Side-chain requirements of a minibinder against a Vibrio recombinase family protein

A phenylalanine, held in a loop just ahead of a glutamate and a lysine, was the most distinctive residue of the site studied on this recombinase family protein from Vibrio. The site also took in a helical stretch rich in aliphatic side chains. The binder was a helical miniprotein of 92 residues. No binding was measured, and every structure and outcome described here was computed.

Target sequence: MRYGYIVQDSDMGMQLRALDNAGYDQVFQGELSDVVSLLKSDDVLVVWRIDKLAATISGLEKALNDIHQAGASVELVFEKVNSSLGNESMLSQLIGIMKQVEKS

Starting binder sequence: MSKEEEIFEKLYKFIMKKVENPEFPDPDEVISKIQKLLKEFGIDEELLIALLKFVLRKLKEEGKEKFYLKVLRFVILAFKVLQELKEKEKED

In silico complex, binder last:
Amino acid sequence: MRYGYIVQDSDMGMQLRALDNAGYDQVFQGELSDVVSLLKSDDVLVVWRIDKLAATISGLEKALNDIHQAGASVELVFEKVNSSLGNESMLSQLIGIMKQVEKS
Amino acid sequence: MSKEEEIFEKLYKFIMKKVENPEFPDPDEVISKIQKLLKEFGIDEELLIALLKFVLRKLKEEGKEKFYLKVLRFVILAFKVLQELKEKEKED
Repeated sequence: MRYGYIVQDSDMGMQLRALDNAGYDQVFQGELSDVVSLLKSDDVLVVWRIDKLAATISGLEKALNDIHQAGASVELVFEKVNSSLGNESMLSQLIGIMKQVEKS
Repeated sequence: MSKEEEIFEKLYKFIMKKVENPEFPDPDEVISKIQKLLKEFGIDEELLIALLKFVLRKLKEEGKEKFYLKVLRFVILAFKVLQELKEKEKED
């Protein structure tokens, strides 16, 4: 199942337009943890941009971990990247670098 | 200023122009511009990681940490472009 996730902010119109173009079965607005709890193996969370998935680096890391623990993935429409499908090491590396810079 | 620093300053300004004033997304247009920049400056994965560190440190110095994830957006696109360029070179 493909769940569209949108954040209620000034970009809602752009988020909805992007998700409509990408395609989804159901759209969800609200707390990310609620939609993540619905995810099953091979489900896809469809999000416009990576910065709509979380506000902080640690929040992003947790979100990706929780999604992947369910056997699901995130499709980032703008970035044209799925969080799995051979991209896990790249995303983990980039998050690691960002955490390293935050500490310094 | 070294040539690498000049390149990184140009790329920083491009990234921040898009991040601070986000337009309606047309990722194909952004990907095309990234392709040109990566080829023009001969940027590989190591240089892209160095660029990320440069941009993040600059944001931290300017008190703009809230843009970290918005910048990650462009770095992910750039990694994807590099992977596609490597795959095309293999086919040729």

Each mutant was made from, and compared with, the best design up to that point, termed the baseline. All changes were in the binder.

In the D28E mutant, predicted recognition of the target was about equal to that of the baseline. Aspartate and the longer glutamate both formed a salt bridge with target K80, suggesting that the flexible lysine accommodated either reach. The change was not kept.

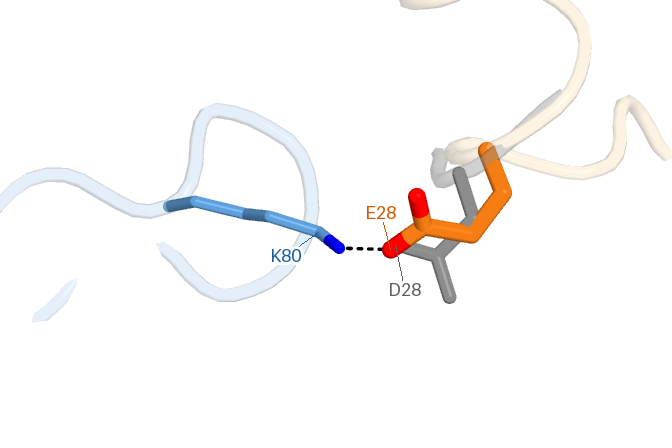
D28E beside target K80, with the old side chain in gray, the new one in orange and the target residue in blue. Here and below, any dashes link polar atoms that lie close in one sampled model; the description keeps to bonds found in a majority of the models.

For predicted binding, K60V with F79I was harmful, and the pair was discarded. Valine could not replace the hydrogen bonds from binder K60 to the backbone of target V101, E102 and S104. Isoleucine still met target M90 and L94, as the phenylalanine had, although contacts with target I50 and I57 were lost elsewhere. Either change could have been responsible.

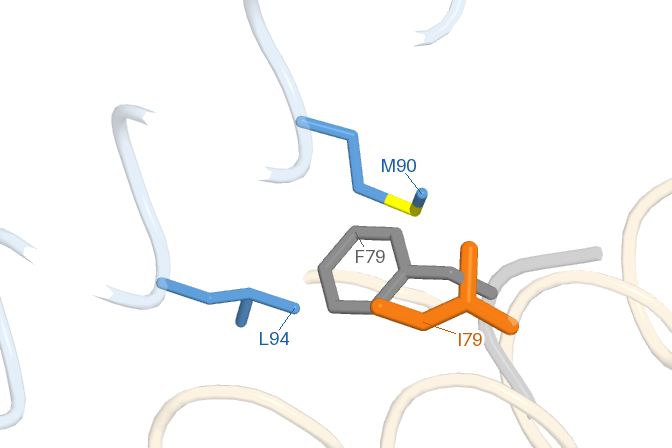
F79I with target M90 and L94.

With F24W, modelled binding stayed roughly where it was, and the baseline stood. In this binder loop, phenylalanine had rested on target M14, whereas tryptophan lay against F78, the target's loop phenylalanine. One nonpolar contact was apparently traded for another of similar worth.

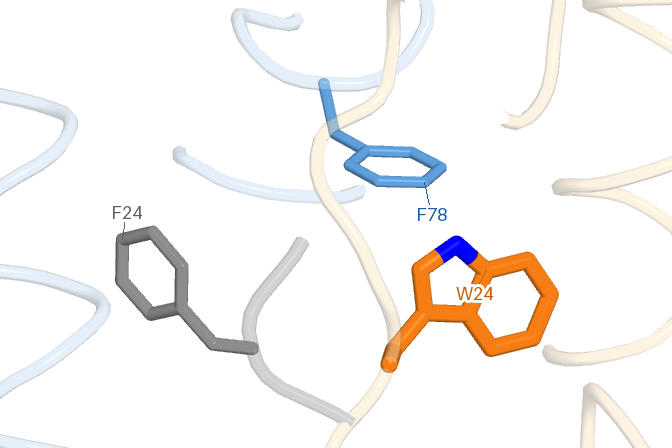
F24W near target F78, with the old binder laid onto the new pose.

In the mutant combining R57K and R73P, predicted recognition improved over the baseline. Position 57 only grazed target V101 with either residue. In helix 4, binder R73 had lain against target R49, F78 and E79, bringing two positive charges together. Proline kept these neighbors, added target I50 and removed the charge. Relief of repulsion was a plausible cause, although R73P was not tested alone. Both changes were carried forward.

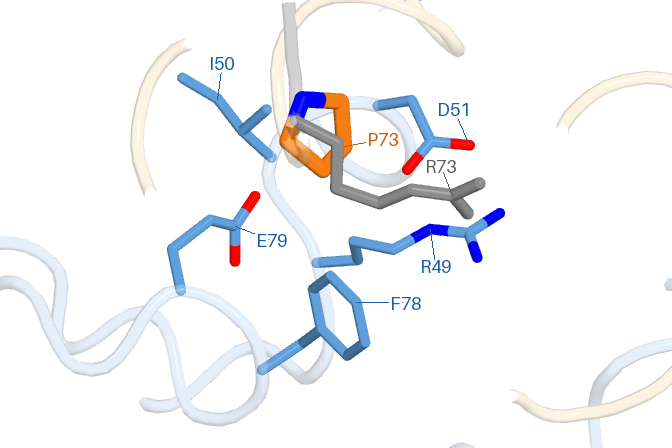
R73P among target R49, I50, D51, F78 and E79.

I31V was inconsequential for computed binding and was not retained. Isoleucine in helix 2 had leaned on target K80, which the shorter valine scarcely reached, so this contact probably contributed little.

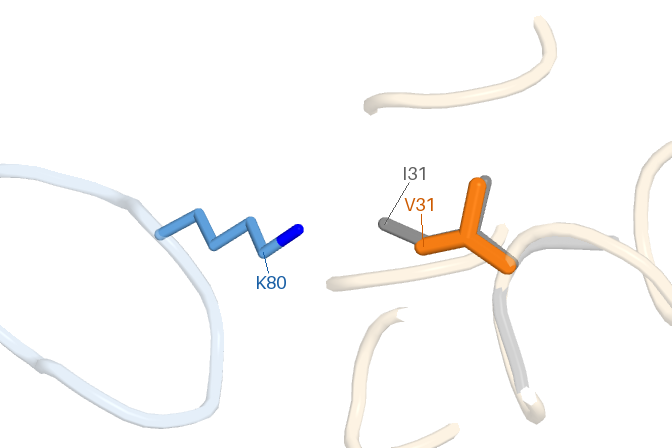
I31V beside target K80.

With I49Y, predicted binding went up. Isoleucine in helix 3 had contacted only target I97, whereas tyrosine spread across target Q93, L94 and I97 and hydrogen-bonded to Q93. Its ring and hydroxyl seemed to suit a nonpolar patch with a polar edge. The gain came despite the loss of the salt bridge from binder D28 to target K80, and Y49 joined the baseline.

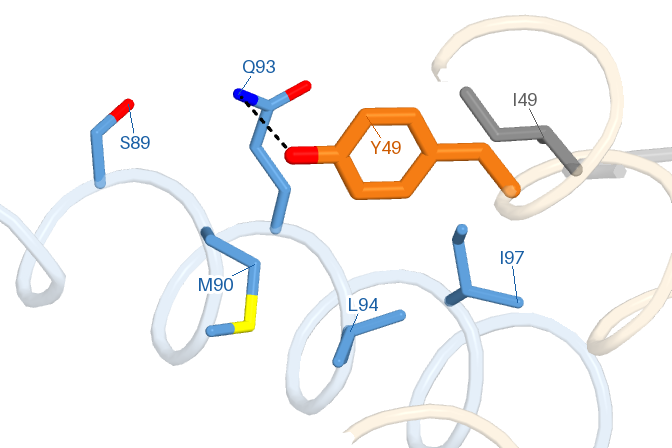
I49Y with target S89, M90, Q93, L94 and I97.

In the mutant carrying L56A and Y68F, modelled recognition was better than in the baseline. Alanine in helix 3 preserved the leucine's contacts with target M98 and V101. In helix 4, tyrosine had by then only brushed the target, whereas phenylalanine settled against target M98 and E102. Binder L52 also reached target M98, and the D28 salt bridge returned. Reduced bulk may have let the helices sit closer, but the two contributions could not be separated. Both changes were adopted.

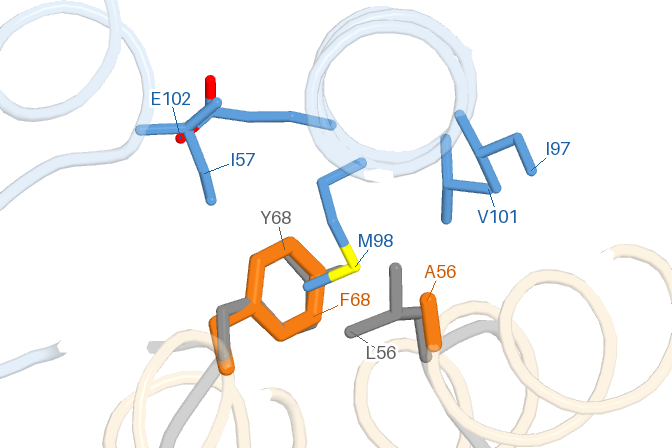
Y68F and L56A with target I57, I97, M98, V101 and E102.

N21K with P25K was detrimental to predicted binding and was set aside. Binder loop position 21 had no lasting target contact in either form, while position 25 exchanged a glancing contact with target F78 for one with M14. Nearby, binder F24 lost target W48 and R49, suggesting that the lysines, or the removal of a rigid proline, had disturbed the loop.

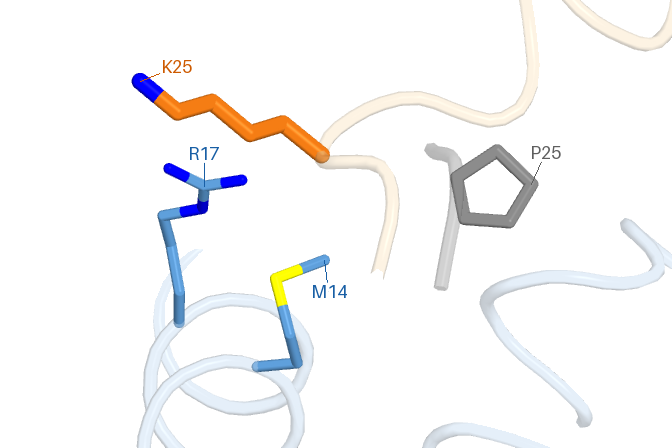
P25K near target M14 and R17, with the old binder laid onto the new pose.

With K60R, computed binding held about level, and lysine was kept. Arginine hydrogen-bonded to the backbone of the same target residues, V101, E102 and S104, so either long, basic donor appeared adequate.

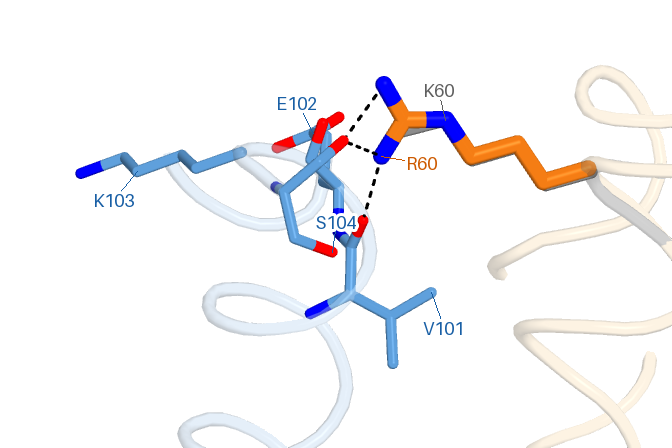
K60R with target V101, E102, K103 and S104.

In the P73S and L77V double mutant, predicted recognition was poorer than in the baseline. Serine gained a hydrogen bond to target E79 but gave up the proline's contacts with target I50 and F78. Valine retained target F78 and E79 but fell short of target K80. The new polar bond apparently did not repay the packing lost across the two positions, and neither change was kept.

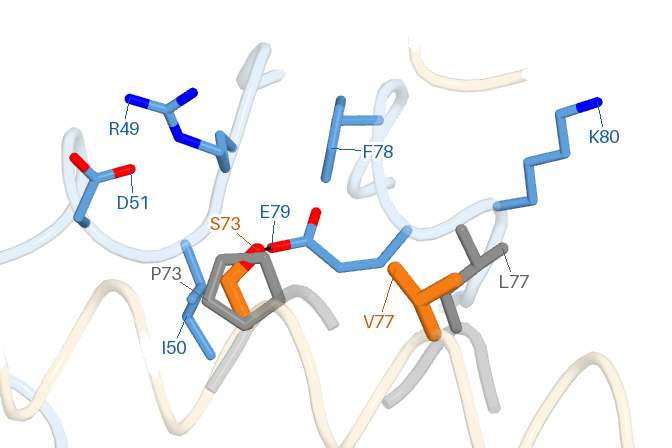
P73S and L77V with target R49, I50, D51, F78, E79 and K80.

L52A with I76T made little difference to modelled binding and was not adopted. Alanine only skimmed target L94, I97 and M98, against which leucine had rested. Threonine kept target E79 and M90 but lost I50, V81, L91 and L94. Binder L69 and L72 gained contacts with target L60 and M98, respectively, yet the contacts did not readily explain why so much lost packing was tolerated.

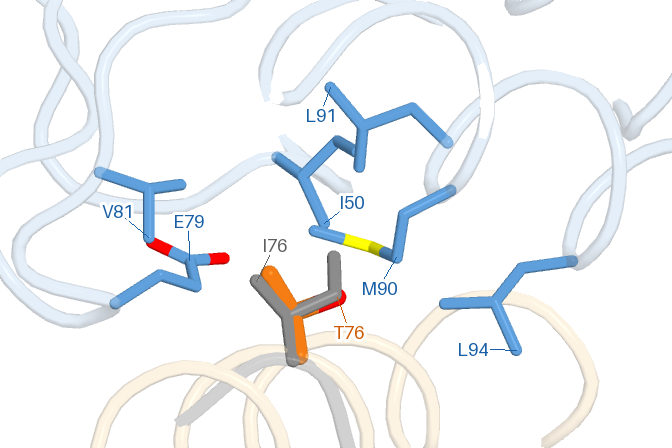
I76T with target I50, E79, V81, M90, L91 and L94.

With Y49I and L69M, predicted binding fell steeply, and the baseline was retained. Reverting position 49 removed the hydrogen bond to target Q93 and the contact with L94. Methionine at 69 exchanged target A55 for L60 while staying against D51, T56 and I57. The earlier gain from I49Y alone implicated the lost tyrosine, although the methionine may have added to the damage.

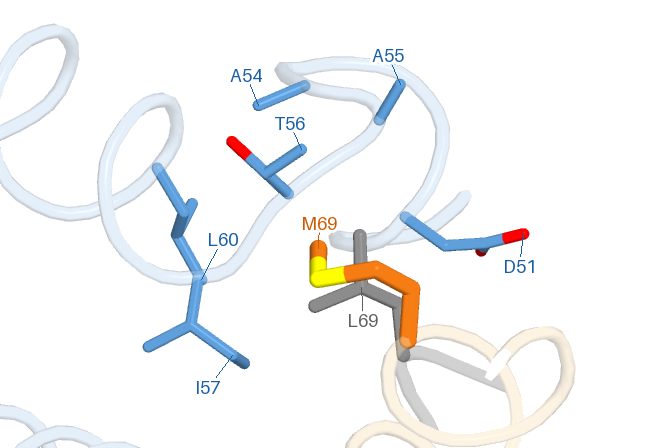
L69M with target D51, A54, A55, T56, I57 and L60.

In the mutant bearing L52V and L77V, computed recognition was weaker than in the baseline, and both leucines were kept. Shortening position 52 lost target M98, and shortening 77 again lost target K80. L77V had now appeared in two poorer mutants, whereas alanine at 52 had been tolerated, which cast suspicion on position 77 without isolating it.

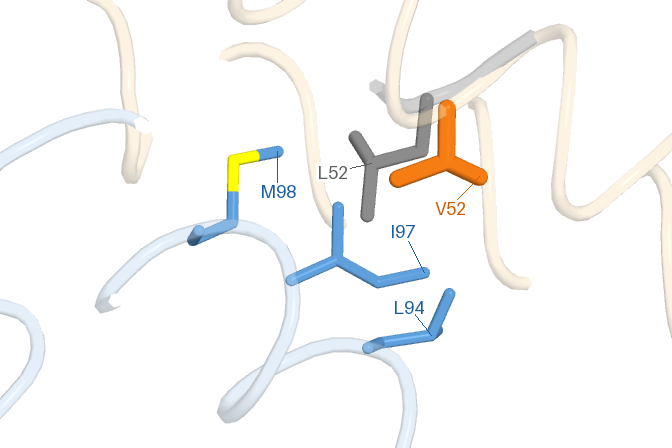
L52V with target L94, I97 and M98.

P27S with L69P harmed predicted binding and was rejected. Serine in helix 2 stayed against target F78 and hydrogen-bonded to its backbone, but lacked the original contact with target K80. Proline at 69 kept target D51 and T56 while losing A55 and I57. Reduced packing at either position, or strain from another proline in helix 4, could have accounted for the decline.

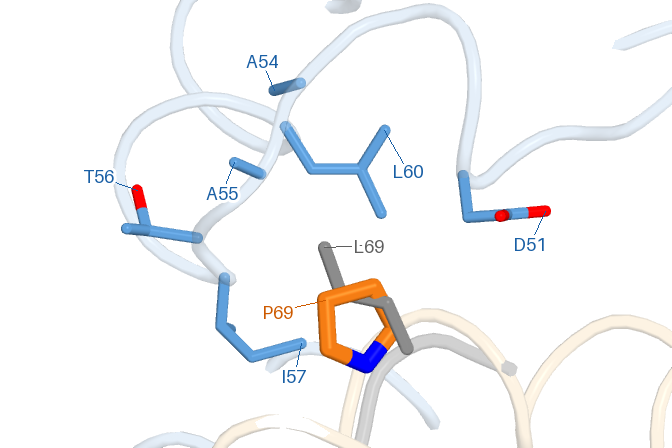
L69P with target D51, A54, A55, T56, I57 and L60.

With F79T, modelled binding dropped sharply, and the change was discarded. Phenylalanine had covered target M90 and L94, but threonine reached only M90, and binder I76 also lost L94. Binder L72 gained contacts with target I50 and L94, evidently without compensating. As a single change, this mutant suggested that the patch needed a large nonpolar partner at position 79.

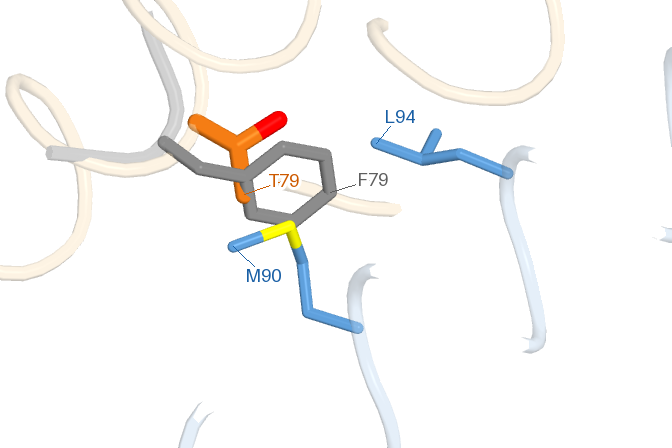
F79T with target M90 and L94.

In the L52K and F79L double mutant, predicted recognition was far poorer than in the baseline, and neither change was kept. Lysine lost target M98 and brought a charge alongside the nonpolar L94 and I97. Leucine at 79, like threonine before it, met target M90 but not L94. An ill-placed charge and the missing ring were both plausible causes.

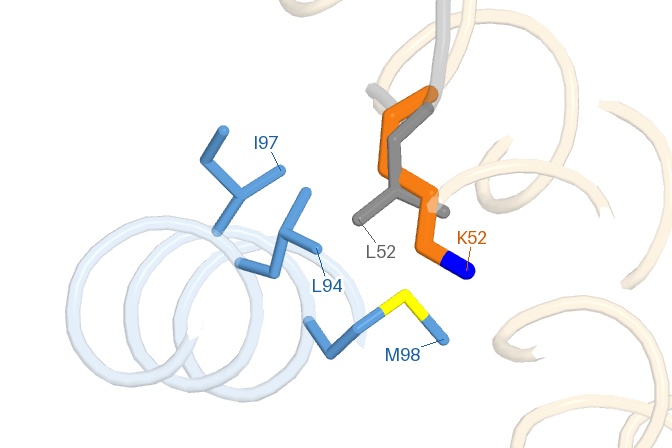
L52K with target L94, I97 and M98.

F68Y with K80W was of little consequence for computed binding, and the baseline stood. Tyrosine kept the contacts with target M98 and E102, while tryptophan lay against target K80 and V81 as the binder's lysine had. The salt bridge from binder D28 disappeared without evident net cost. The hydroxyl at 68 thus seemed tolerable, at least in this combination.

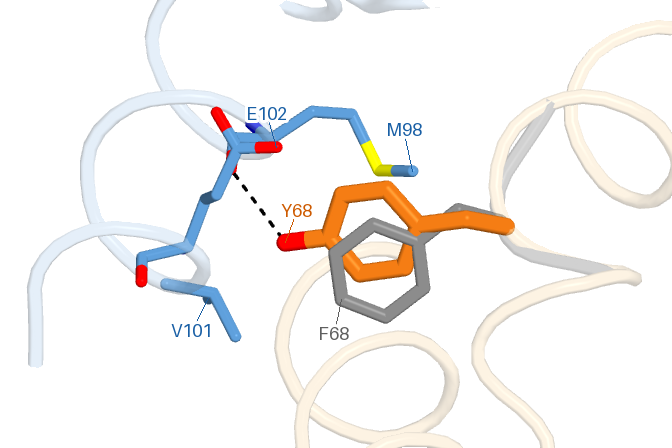
F68Y with target M98, V101 and E102.

The best design overall carried I49Y, L56A, R57K, Y68F and R73P. It was predicted to bind far better than the starting design, and its interface was modelled with confidence.

Final binder sequence: MSKEEEIFEKLYKFIMKKVENPEFPDPDEVISKIQKLLKEFGIDEELLYALLKFVAKKLKEEGKEKFFLKVLPFVILAFKVLQELKEKEKED

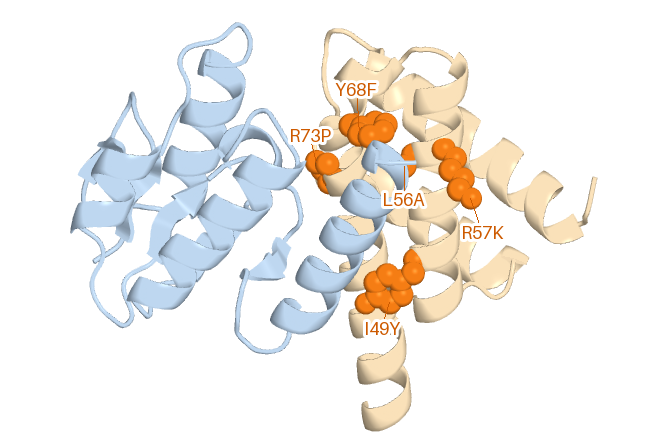
The whole final complex, with the target in pale blue, the binder in pale orange and the side chains that differ from the start as orange spheres.

Taken together, the predictions favored a largely nonpolar face on binder helices 3 and 4. The clearest preferences were for tyrosine at 49, against target Q93, L94 and I97, and phenylalanine at 79, over target M90 and L94. Paired changes gave less direct support to proline at 73 beside target R49 and F78, leucines at 69 and 77, and a small residue at 56 together with an aromatic one at 68 near target M98. At binder position 60, either lysine or arginine could supply hydrogen bonds to the target's C-terminal backbone.

Binder positions 24, 28 and 31 tolerated conservative changes, and 52, 76 and 80 each accepted a larger change within a pair. The predictions argued most strongly against giving up the rings at 49 and 79. More tentatively, they disfavored positive charge at 52 or 73, lysines at loop positions 21 and 25, valine at 60 or 77, and serines at 27 or 73 that gained a hydrogen bond at the expense of packing.